# What does an archaeal exosome protein ask of an antibody?

What are we trying to bind? The target is an exosome protein from Archaea, possibly a single domain of it. The exosome is a complex that degrades RNA.

Target: MGVHHLTWRVTASGLEDEILIARAISELIGSDELVEIEKTTSYYGSPIHLINATTKKNKLAIKSLAKLGNTNLDILISSLDERLDENNTLHFRIGLDELIRGDIVIVSSKDKSVKGQTKLEVYPGQSPMEEARSILKQAKVDIV

The binder is an antibody Fv, a heavy and a light variable domain.

Starting design: VH: QVQLVQSGAELKKPGASVKLSCKASGYTDTSDFISWVKQATGQGLEWIGEILLASGYQYYNEKFKGRATLTADKSTSTAYMELRSLRSEDSAVYFCARVWLYKRMNIWGTGTTVTVSS VL: DIQMTQSPSSLSASVGDRVTITCKASDHSSDNVAWYQQKPGQAPRLLISGTSKLETGVPSRFSGSGTGKDYTLTISSLQPEDFATYYCQQSSLYRRTFGGGTKVEIK

Co-folded model of the target and the binder:
């Protein structure tokens, strides 16, 4: 029971500092080695970077979620109906500029944000909502 | 092979400023942070702050914020640390070190000795 | 801010002894602890990063472990060249904190 995988992702424009973003993503996931940077182009030809980190290890995923802190985890818990999709994936965003400065803030804007995705392991007979709540509560305990 | 070459020893009076340099020799990539560490004689290591060579983005230990200023010259792969309003307790060896992302301070300069005496 | 309390501040040991040095974080450190060796007149040398990852060229007698608040550097069989001061370091995105150091003396 737990997390199938957790992903942090940023699509960075050519004006953004992809190395500074990769450092922030590395802190979120807890590993420099899991961070991947892909240089590519937008539909209109502008250079962009895709910065991603993913873990399939339940303990690392819980520790990563714990970095959000109690206040933010409570925000996610109170808004699960808006964030949990039909594929049992929990979605949230944090402010990128805030993260780089050491502050973690749940945001709704796609611009200058880090996209978090948590795919849950939900077996037949289990409630996805209750599993999501359980995972976020585990993250709150792990903060200590 | 990457080396960090630090500027020479400094002798200063209280109240003065000092600006130390740390040049990354052998670099073709400015994607590293340069971190600065203080060690007073017979004392432990104290982190001052660090700077991303590519963009100049800075992080500071709060104890040094306001007195230490980190800058970088991307074109010469050189980081600088300026310490103002020097006091006798600022007498120390100041190291620079390369940091890949944020976990590994794996390449160190040999240090610059700063002596502050009245 | 996370404070790192390193103990002991010094120790004496014989060649071949198992030596254990500990660091306790004042808060949960996210398992990002490094260990450094420093000999007199030299810059620190990175031994271990990420709590347990041995750096290339570091002898296998060195190992690191820990989680949460409690971290340990172990030298399984002390050698004469291991006489040095050792420092732990916790790192986050925006700050780094060293422990106070442990001077290891050969008896």
């Amino acid at each position: 029971m737990g997390v199938h995988h957790l992903t942090w992702r940023v699509t960075a424009s050519g004006l953004e500092d992809e190395i500074l973003i990769a450092r922030a993503i590395s802190e979120l996931i807890g590993s420099d080695e899991l961070v991947e940077i892909e240089k590519t182009t937008s539909y209109y030809g502008s250079p962009i970077h895709l910065i991603n980190a993913t873990t399939k290890k339940n303990k690392l995923a819980i520790k990563s979620l714990a970095k959000l802190g109690n206040t933010n985890l409570d925000i996610l818990i109170s808004s699960l109906d808006e964030r949990l999709d039909e594929n049992n994936t929990l979605h949230f965003r944090i402010g990128l500029d805030e993260l780089i400065r050491g502050d973690i803030v749940i945001v709704s804007s796609k611009d200058k944000s880090v996209k978090g995705q948590t795919k849950l392991e939900v077996y037949p007979g289990q409630s996805p909502m209750e599993e999501a709540r359980s995972i976020l509560k585990q993250a709150k305990v792990d903060i200590v | 092979q990457v080396q960090l070459v630090q500027s020479g020893a400094e002798l200063k009076k209280p109240g003065a400023s000092v600006k130390l340099s740390c040049k990354a020799s052998g670099y073709t990539d400015t994607s590293d942070f340069i971190s600065w560490v203080k060690q007073a004689t017979g004392q432990g290591l104290e982190w001052i702050g660090e700077i991303l060579l590519a963009s100049g983005y800075q992080y500071y230990n709060e104890k040094f914020k306001g007195r230490a200023t980190l800058t970088a010259d991307k074109s010469t792969s050189t980081a600088y640390m300026e310490l103002r309003s020097l006091r006798s307790e600022d007498s120390a060896v100041y190291f620079c070190a390369r940091v890949w992302l944020y976990k590994r301070m794996n390449i160190w300069g040999t240090g610059t000795t700063v002596t502050v005496s009245s | 801010d996370i404070q790192m309390t390193q103990s002991p501040s010094s120790l004496s040991a014989s060649v071949g002894d198992r030596v254990t040095i500990t660091c306790k974080a004042s808060d949960h450190s996210s398992d990002n602890v490094a260990w450094y060796q420093q000999k007199p007149g030299q810059a620190p040398r990175l031994l271990i990063s990420g709590t347990s990852k041995l750096e290339t060229g570091v002898p296998s007698r060195f190992s690191g472990s820990g989680t949460g608040k409690d971290y340990t550097l172990t030298i399984s069989s002390l050698q004469p060249e291991d006489f040095a001061t050792y420092y732990c370091q916790q790192s986050s995105l925006y700050r780094r904190t060293f422990g106070g150091g442990t001077k290891v003396e050969i008896k």

Residues are numbered sequentially along each chain shown, not by an antibody scheme. Everything here, structures and outcomes alike, is computed; nobody has measured binding.

Where does the antibody sit? It covers helical target residues from I19 to E27, with D32, E33, K63, K67 and the stretch around I100 nearby. Greasy residues (I19, L20, I100) lie beside charged ones: R23 is positive, E27 and D32 negative. In the starting model, heavy E50 forms a salt bridge with the target's R23, heavy Y57 and Y59 rest on L20 and I100, and light K53 pairs with E33. Each trial alters the best design so far, and we ask what happens.

## Heavy L101D

Would L101D, in the third heavy loop, make the binder better? Probably, yes, and it becomes the best design so far. L101 lies against the target's A22, R23 and D32, and its backbone hydrogen-bonds to R23. D101 gives that up and sits near D32, a like charge that ought to be unfavorable. Meanwhile heavy Y102 takes up a backbone hydrogen bond to R23, and heavy L52 reaches L20. Perhaps this rearrangement pays for the swap, but the contacts don't fully explain the gain.

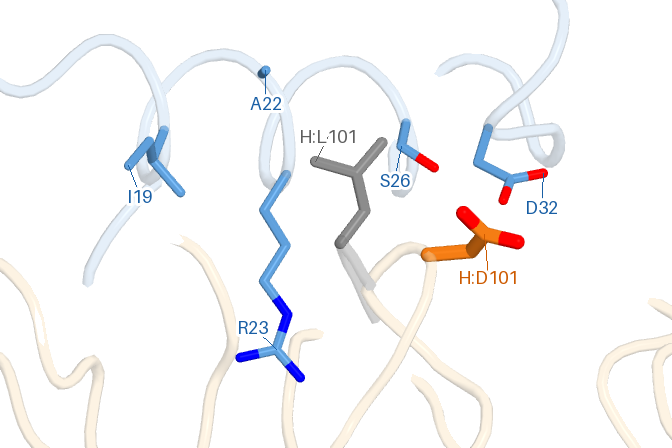
Heavy L101D, with the old side chain in gray, the new one in orange and the target's I19, A22, R23, S26 and D32 in blue. Dashes in these pictures mark polar contacts in a single prediction; the text counts only contacts that most of the models share.

## Light D27Y, S30W and Y94W

Gain, loss or no change from three light-chain mutations together, D27Y, S30W and Y94W? Loss, and a large one by prediction; the best design so far stays. D27 and S30 only graze the target, at I143 and K67. Y94 does far more: it touches R23, A24, E27, L99, I100 and G102, and its side chain hydrogen-bonds to the backbone of L99. The variant yields no trustworthy placement, so its new contacts can't be read. Nor can the blame be divided among the three.

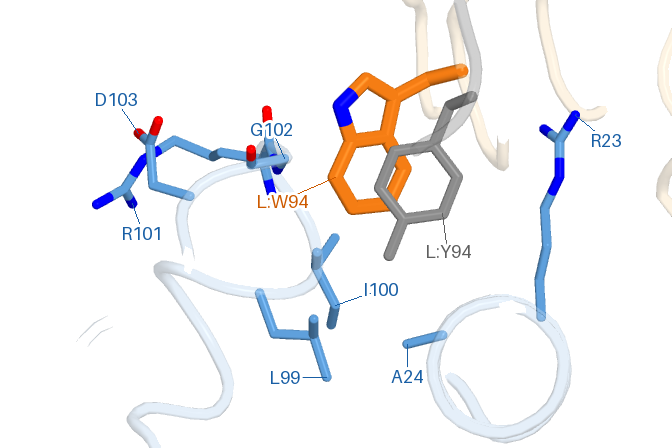
Light Y94W laid onto the earlier design's pose, with the target's R23, A24, L99, I100, R101, G102 and D103.

## Light Y94F

What is the net effect on binding when the best design so far is altered to give light Y94F alone? A large net loss, the prediction says, so Y94 stays. Phenylalanine keeps the aromatic ring and drops only the hydroxyl. Y94 has the broad contacts just described, plus the hydrogen bond to the backbone of the target's L99; F94 cannot make that bond through its side chain, which may be why it fares so badly. The model of the variant is too uncertain to show what replaces it.

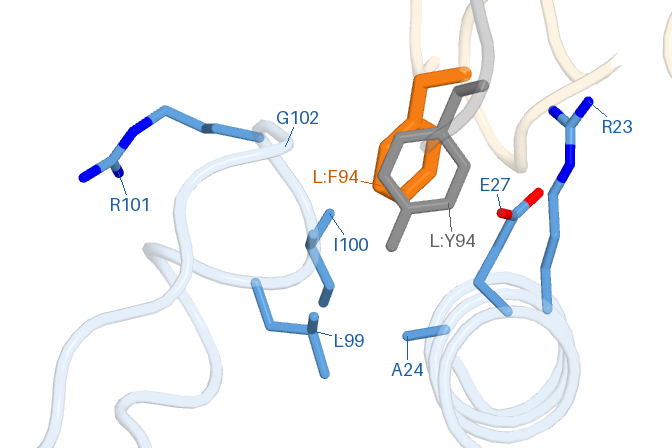
Light Y94F laid onto the earlier design's pose, with the target's R23, A24, E27, L99, I100, R101 and G102.

## Heavy Y102E

How would binding shift if the binder took on heavy Y102E? It would likely weaken a great deal, and the mutation is dropped. Y102 rests on the target's A22, R23 and D32, with a backbone hydrogen bond to R23. No reliable position emerges for E102. Glutamate might pair with R23, but it also brings negative charge toward D32 and loses the aromatic ring, a plausible reason for the drop.

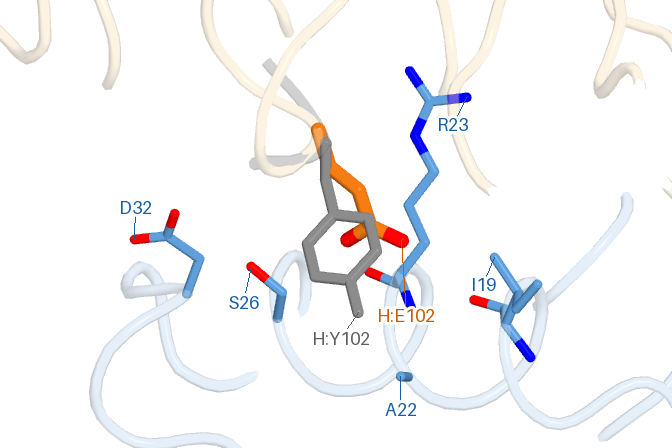
Heavy Y102E laid onto the earlier design's pose, with the target's I19, A22, R23, S26 and D32.

## Light Y94H

Would light Y94H make the binder better? Probably not; it looks far worse, and Y94 is kept. Histidine is still a ring and still polar, but it is smaller than tyrosine and has no hydroxyl. The old residue spans the target from R23 to G102 and bonds to the backbone of L99; the new one can't be placed with confidence. Its smaller size may leave part of that surface uncovered.

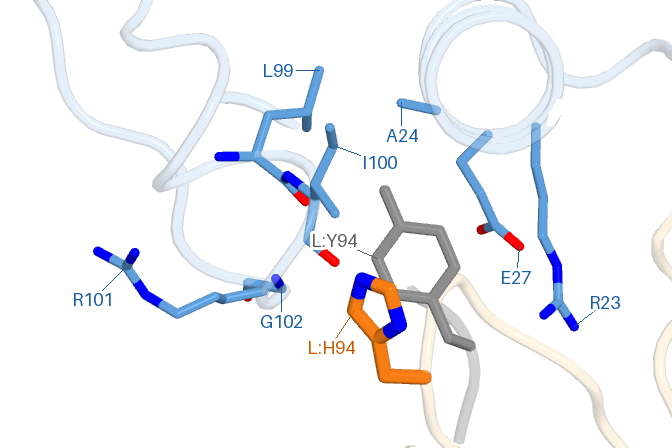
Light Y94H laid onto the earlier design's pose, with the target's R23, A24, E27, L99, I100, R101 and G102.

## Heavy F33W and A54S with light Y94V

Gain, loss or no change from heavy F33W, heavy A54S and light Y94V together? Loss, again predicted to be large, and none of the three is carried forward. F33 sits against the target's L20 and R23, A54 just brushes I19, and Y94 keeps its wide contacts and its bond to L99. The new residues have no dependable placement. Valine offers neither ring nor hydroxyl at 94, which may contribute, but the trial can't separate the three.

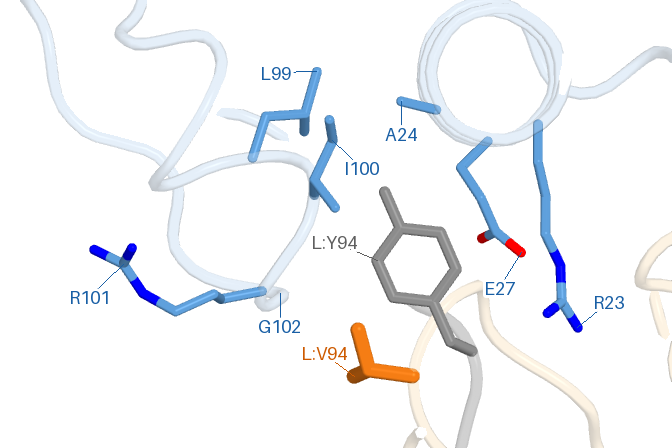
Light Y94V laid onto the earlier design's pose, with the target's R23, A24, E27, L99, I100, R101 and G102.

## Heavy K103R

What is the net effect on binding when heavy K103 becomes arginine? A net gain, by prediction, and K103R joins the best design so far. K103 hardly meets the target's D32. R103 forms salt bridges with both E27 and D32, and its side chain hydrogen-bonds to the backbone of S26. The cost is a like charge near K67 and the loss of heavy S55's bond to D17. Arginine is larger and has more hydrogen-bonding groups than lysine, which probably helps it serve several partners at once.

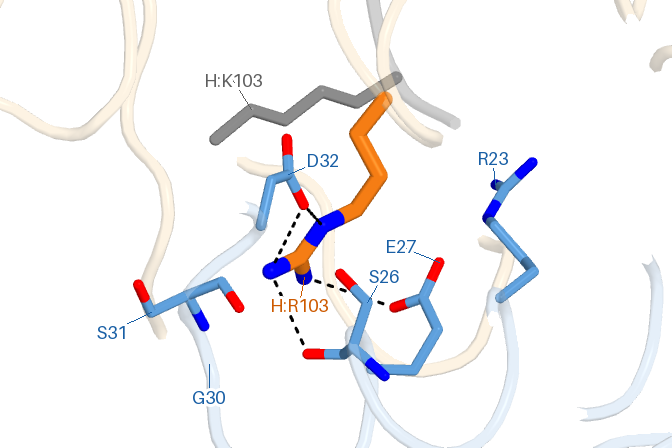
Heavy K103R, with the target's R23, S26, E27, G30, S31 and D32.

## Light S92F

How would binding shift if the binder took on light S92F? It would likely weaken, so serine stays for now. S92 hydrogen-bonds to the target's K67. F92 instead lies against E27, K67 and I104, while heavy R103 loses its salt bridge with E27 and heavy Y102 its contact with V35. In this setting, the added packing may not repay those lost polar contacts.

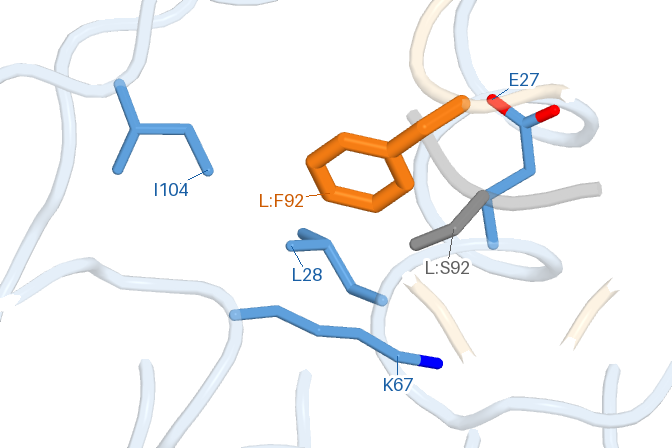
Light S92F, with the target's E27, L28, K67 and I104.

## Light Y94R

Would light Y94R make the binder better? Probably not; it looks far worse, and the best design so far is unchanged. Y94 now touches the target's R23, A24, E27, I100 and G102, and its backbone hydrogen-bonds to E27. The arginine can't be placed reliably. Bringing a positive charge close to R23 may be part of the trouble.

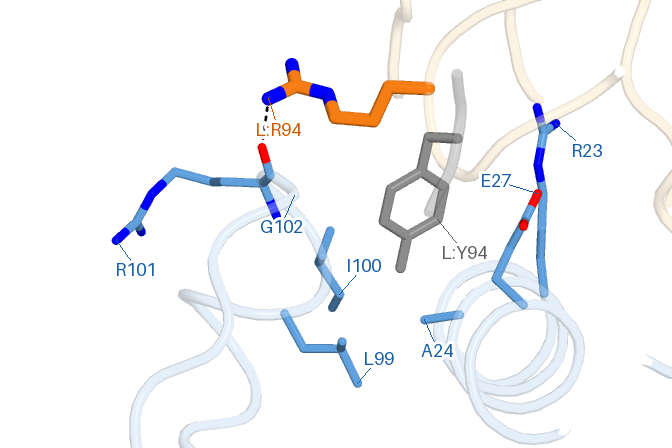
Light Y94R, with the target's R23, A24, E27, L99, I100, R101 and G102.

## Heavy D29F and L52F with light S92F

Gain, loss or no change from heavy D29F, heavy L52F and light S92F together? Gain, by prediction, and all three are carried forward. Position 29 has no steady target contact before or after. L52 touches I19 and L20; F52 keeps both and adds D17. S92 trades its hydrogen bond with K67 for packing on E27 and K67. Heavy S55 regains its bond to D17, though R103 again loses its salt bridge with E27. Since S92F alone looked worse on this same background, its companions probably matter, perhaps through the larger surface of F52, but neither was tested alone.

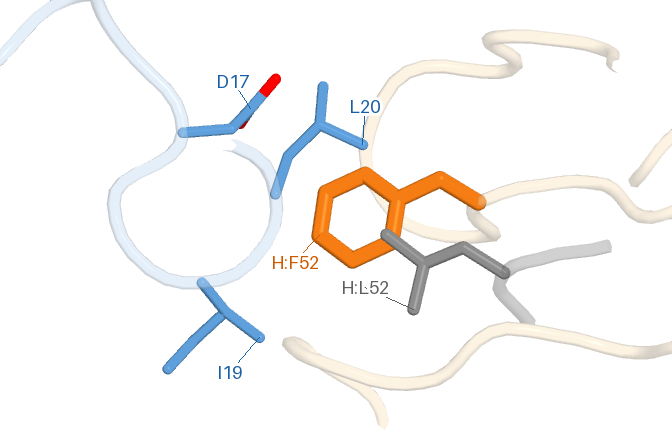
Heavy L52F, with the target's D17, I19 and L20.

## Light Y94R, on the new background

What is the net effect on binding when Y94R is tried again in the altered design? A large net loss, on the prediction, and tyrosine remains. Here Y94 touches the target's L20, R23, A24 and I100, and its side chain hydrogen-bonds to the backbone of L20. This time R94 can be seen making a salt bridge with E27. Yet heavy E50 loses its salt bridge with R23, and heavy F33 its contact there. One new charge pair probably can't replace all that.

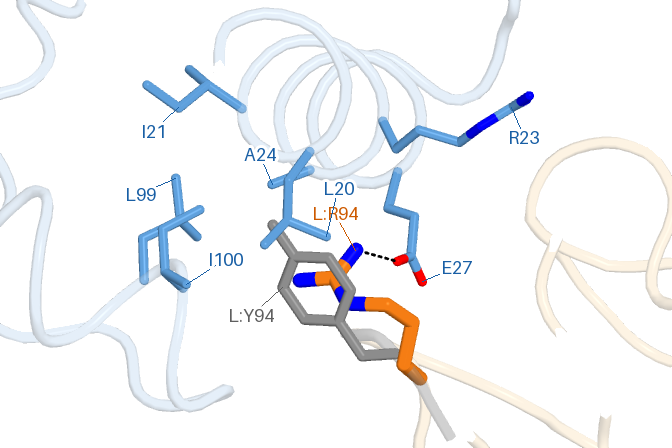
Light Y94R, with the target's L20, I21, R23, A24, E27, L99 and I100.

## Light S30F

How would binding shift if the binder took on light S30F? It would probably not shift, and the mutation isn't adopted. S30 has no steady contact; F30 settles against the target's K67, and light F92 gains I104. A greasy ring against a charged lysine may simply add little.

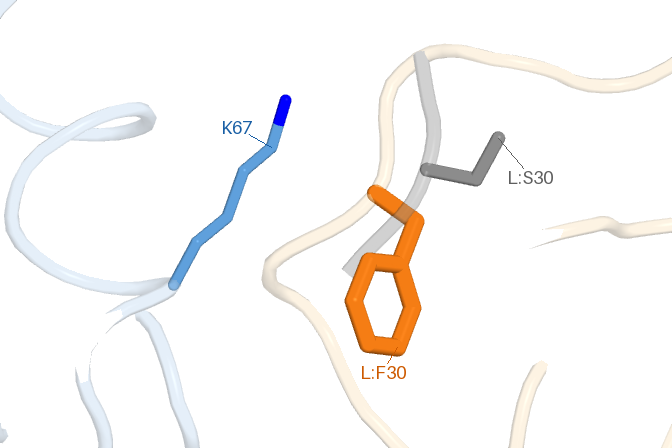
Light S30F, with the target's K67.

## Heavy F33Y

Would heavy F33Y make the binder better? Probably not; it looks far worse, and F33 is retained. The phenylalanine rests on the target's L20 and R23. Tyrosine adds just a hydroxyl, yet the modelling finds no convincing place for it. That extra polar group may be unwelcome beside greasy L20.

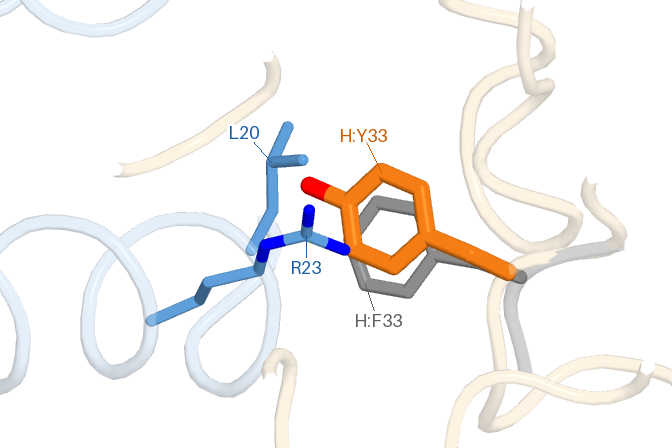
Heavy F33Y laid onto the earlier design's pose, with the target's L20 and R23.

## Light H28I

Gain, loss or no change from light H28I? Gain, the prediction says, and isoleucine enters the best design so far. H28 touches the target's D142 and I143; I28 keeps both and adds K63 and A66. Light K69 also picks up a hydrogen bond to the backbone of I143. A greasy side chain probably suits A66 and I143 better than polar histidine does.

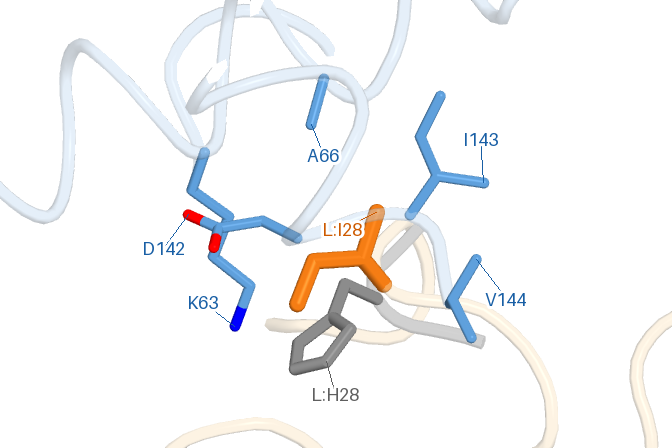
Light H28I, with the target's K63, A66, D142, I143 and V144.

## Heavy F52V

What is the net effect on binding when heavy F52 is cut down to valine? A large net loss is predicted, so F52 stays. It rests on the target's D17, I19 and L20; V52 only skims D17 and L20 and misses I19. Heavy S55 also loses its bond to D17. Valine is probably too small to fill the space.

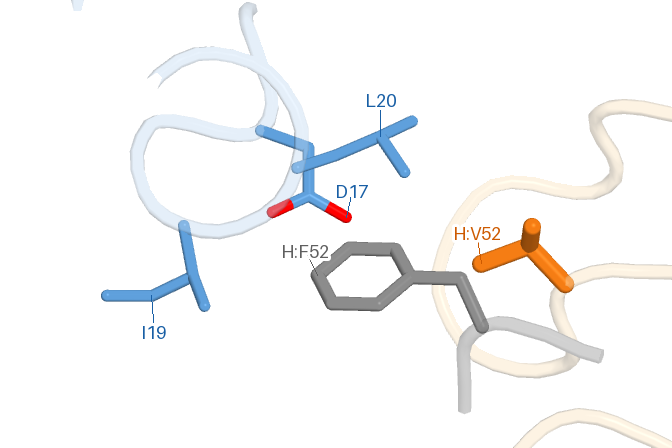
Heavy F52V, with the target's D17, I19 and L20.

## Heavy Y57F

How would binding shift if the binder took on heavy Y57F? It would probably not shift, and Y57 is kept. Both versions lie against the target's L20 and I100. The tyrosine's hydroxyl makes no listed bond to the target, so losing it probably costs little.

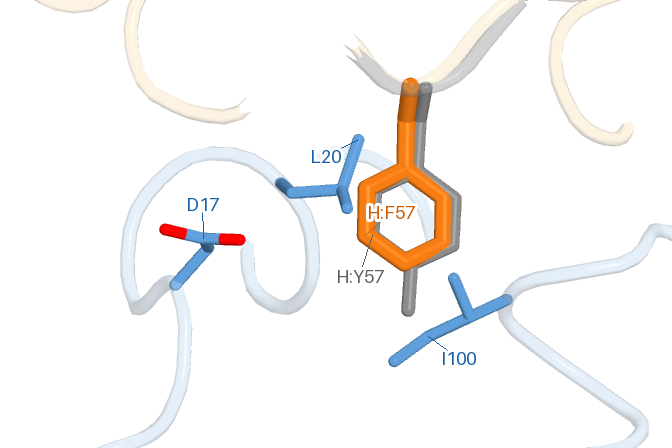
Heavy Y57F, with the target's D17, L20 and I100.

## Light N32W

Would light N32W make the binder better? Probably not; it looks unchanged, and N32 stays. N32 hydrogen-bonds to the target's D32, which W32 merely skirts. Heavy R103 regains its salt bridge with E27, while light Y71 loses its bond to K63. These shifts may roughly cancel.

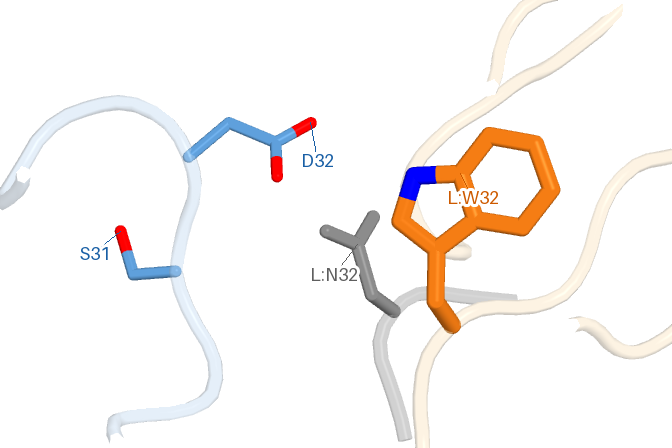
Light N32W, with the target's S31 and D32.

## Where does this leave the design?

The overall best is the design carrying heavy D29F, L52F, L101D and K103R with light H28I and S92F. It is predicted to be far better than the start.

Best design: VH: QVQLVQSGAELKKPGASVKLSCKASGYTFTSDFISWVKQATGQGLEWIGEIFLASGYQYYNEKFKGRATLTADKSTSTAYMELRSLRSEDSAVYFCARVWDYRRMNIWGTGTTVTVSS VL: DIQMTQSPSSLSASVGDRVTITCKASDISSDNVAWYQQKPGQAPRLLISGTSKLETGVPSRFSGSGTGKDYTLTISSLQPEDFATYYCQQSFLYRRTFGGGTKVEIK

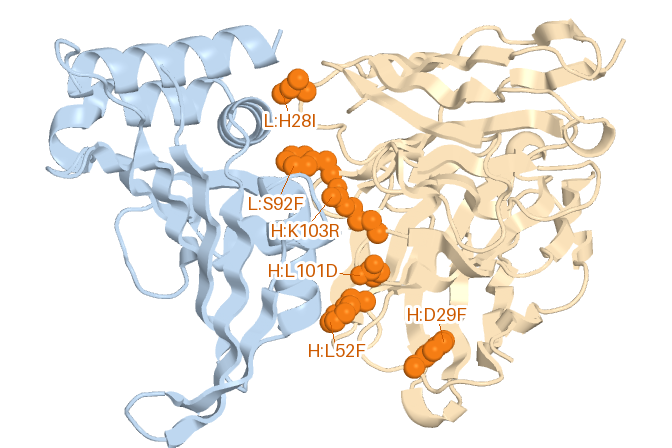
The whole final complex, target in pale blue and binder in pale orange, with the side chains that differ from the start as orange spheres.

## What does this target want from a binder?

The predictions favor tyrosine at light 94, where ring and hydroxyl both seem to count: phenylalanine, histidine and arginine each look far worse alone, and tryptophan and valine fail in company. At heavy 33 they favor phenylalanine over tyrosine; tryptophan was only tried alongside other mutations. Heavy 52 wants a large greasy side chain against I19 and L20, not valine, though phenylalanine's edge over leucine was never isolated.

Heavy 102 favors tyrosine over glutamate, and heavy 103 favors arginine, facing E27 and D32. Light 28 favors a greasy residue near A66 and I143. Aspartate at heavy 101 helps for reasons the contacts leave unclear, and phenylalanine at light 92 depends on its setting.

Light 30, light 32 and heavy 57 look tolerant of the changes tried. Heavy E50, paired with R23, and light K53, paired with E33, were never varied, so keeping them is a sensible guess rather than a tested lesson. Above all, the predictions advise against trading a well-fitted aromatic residue for a small or charged one.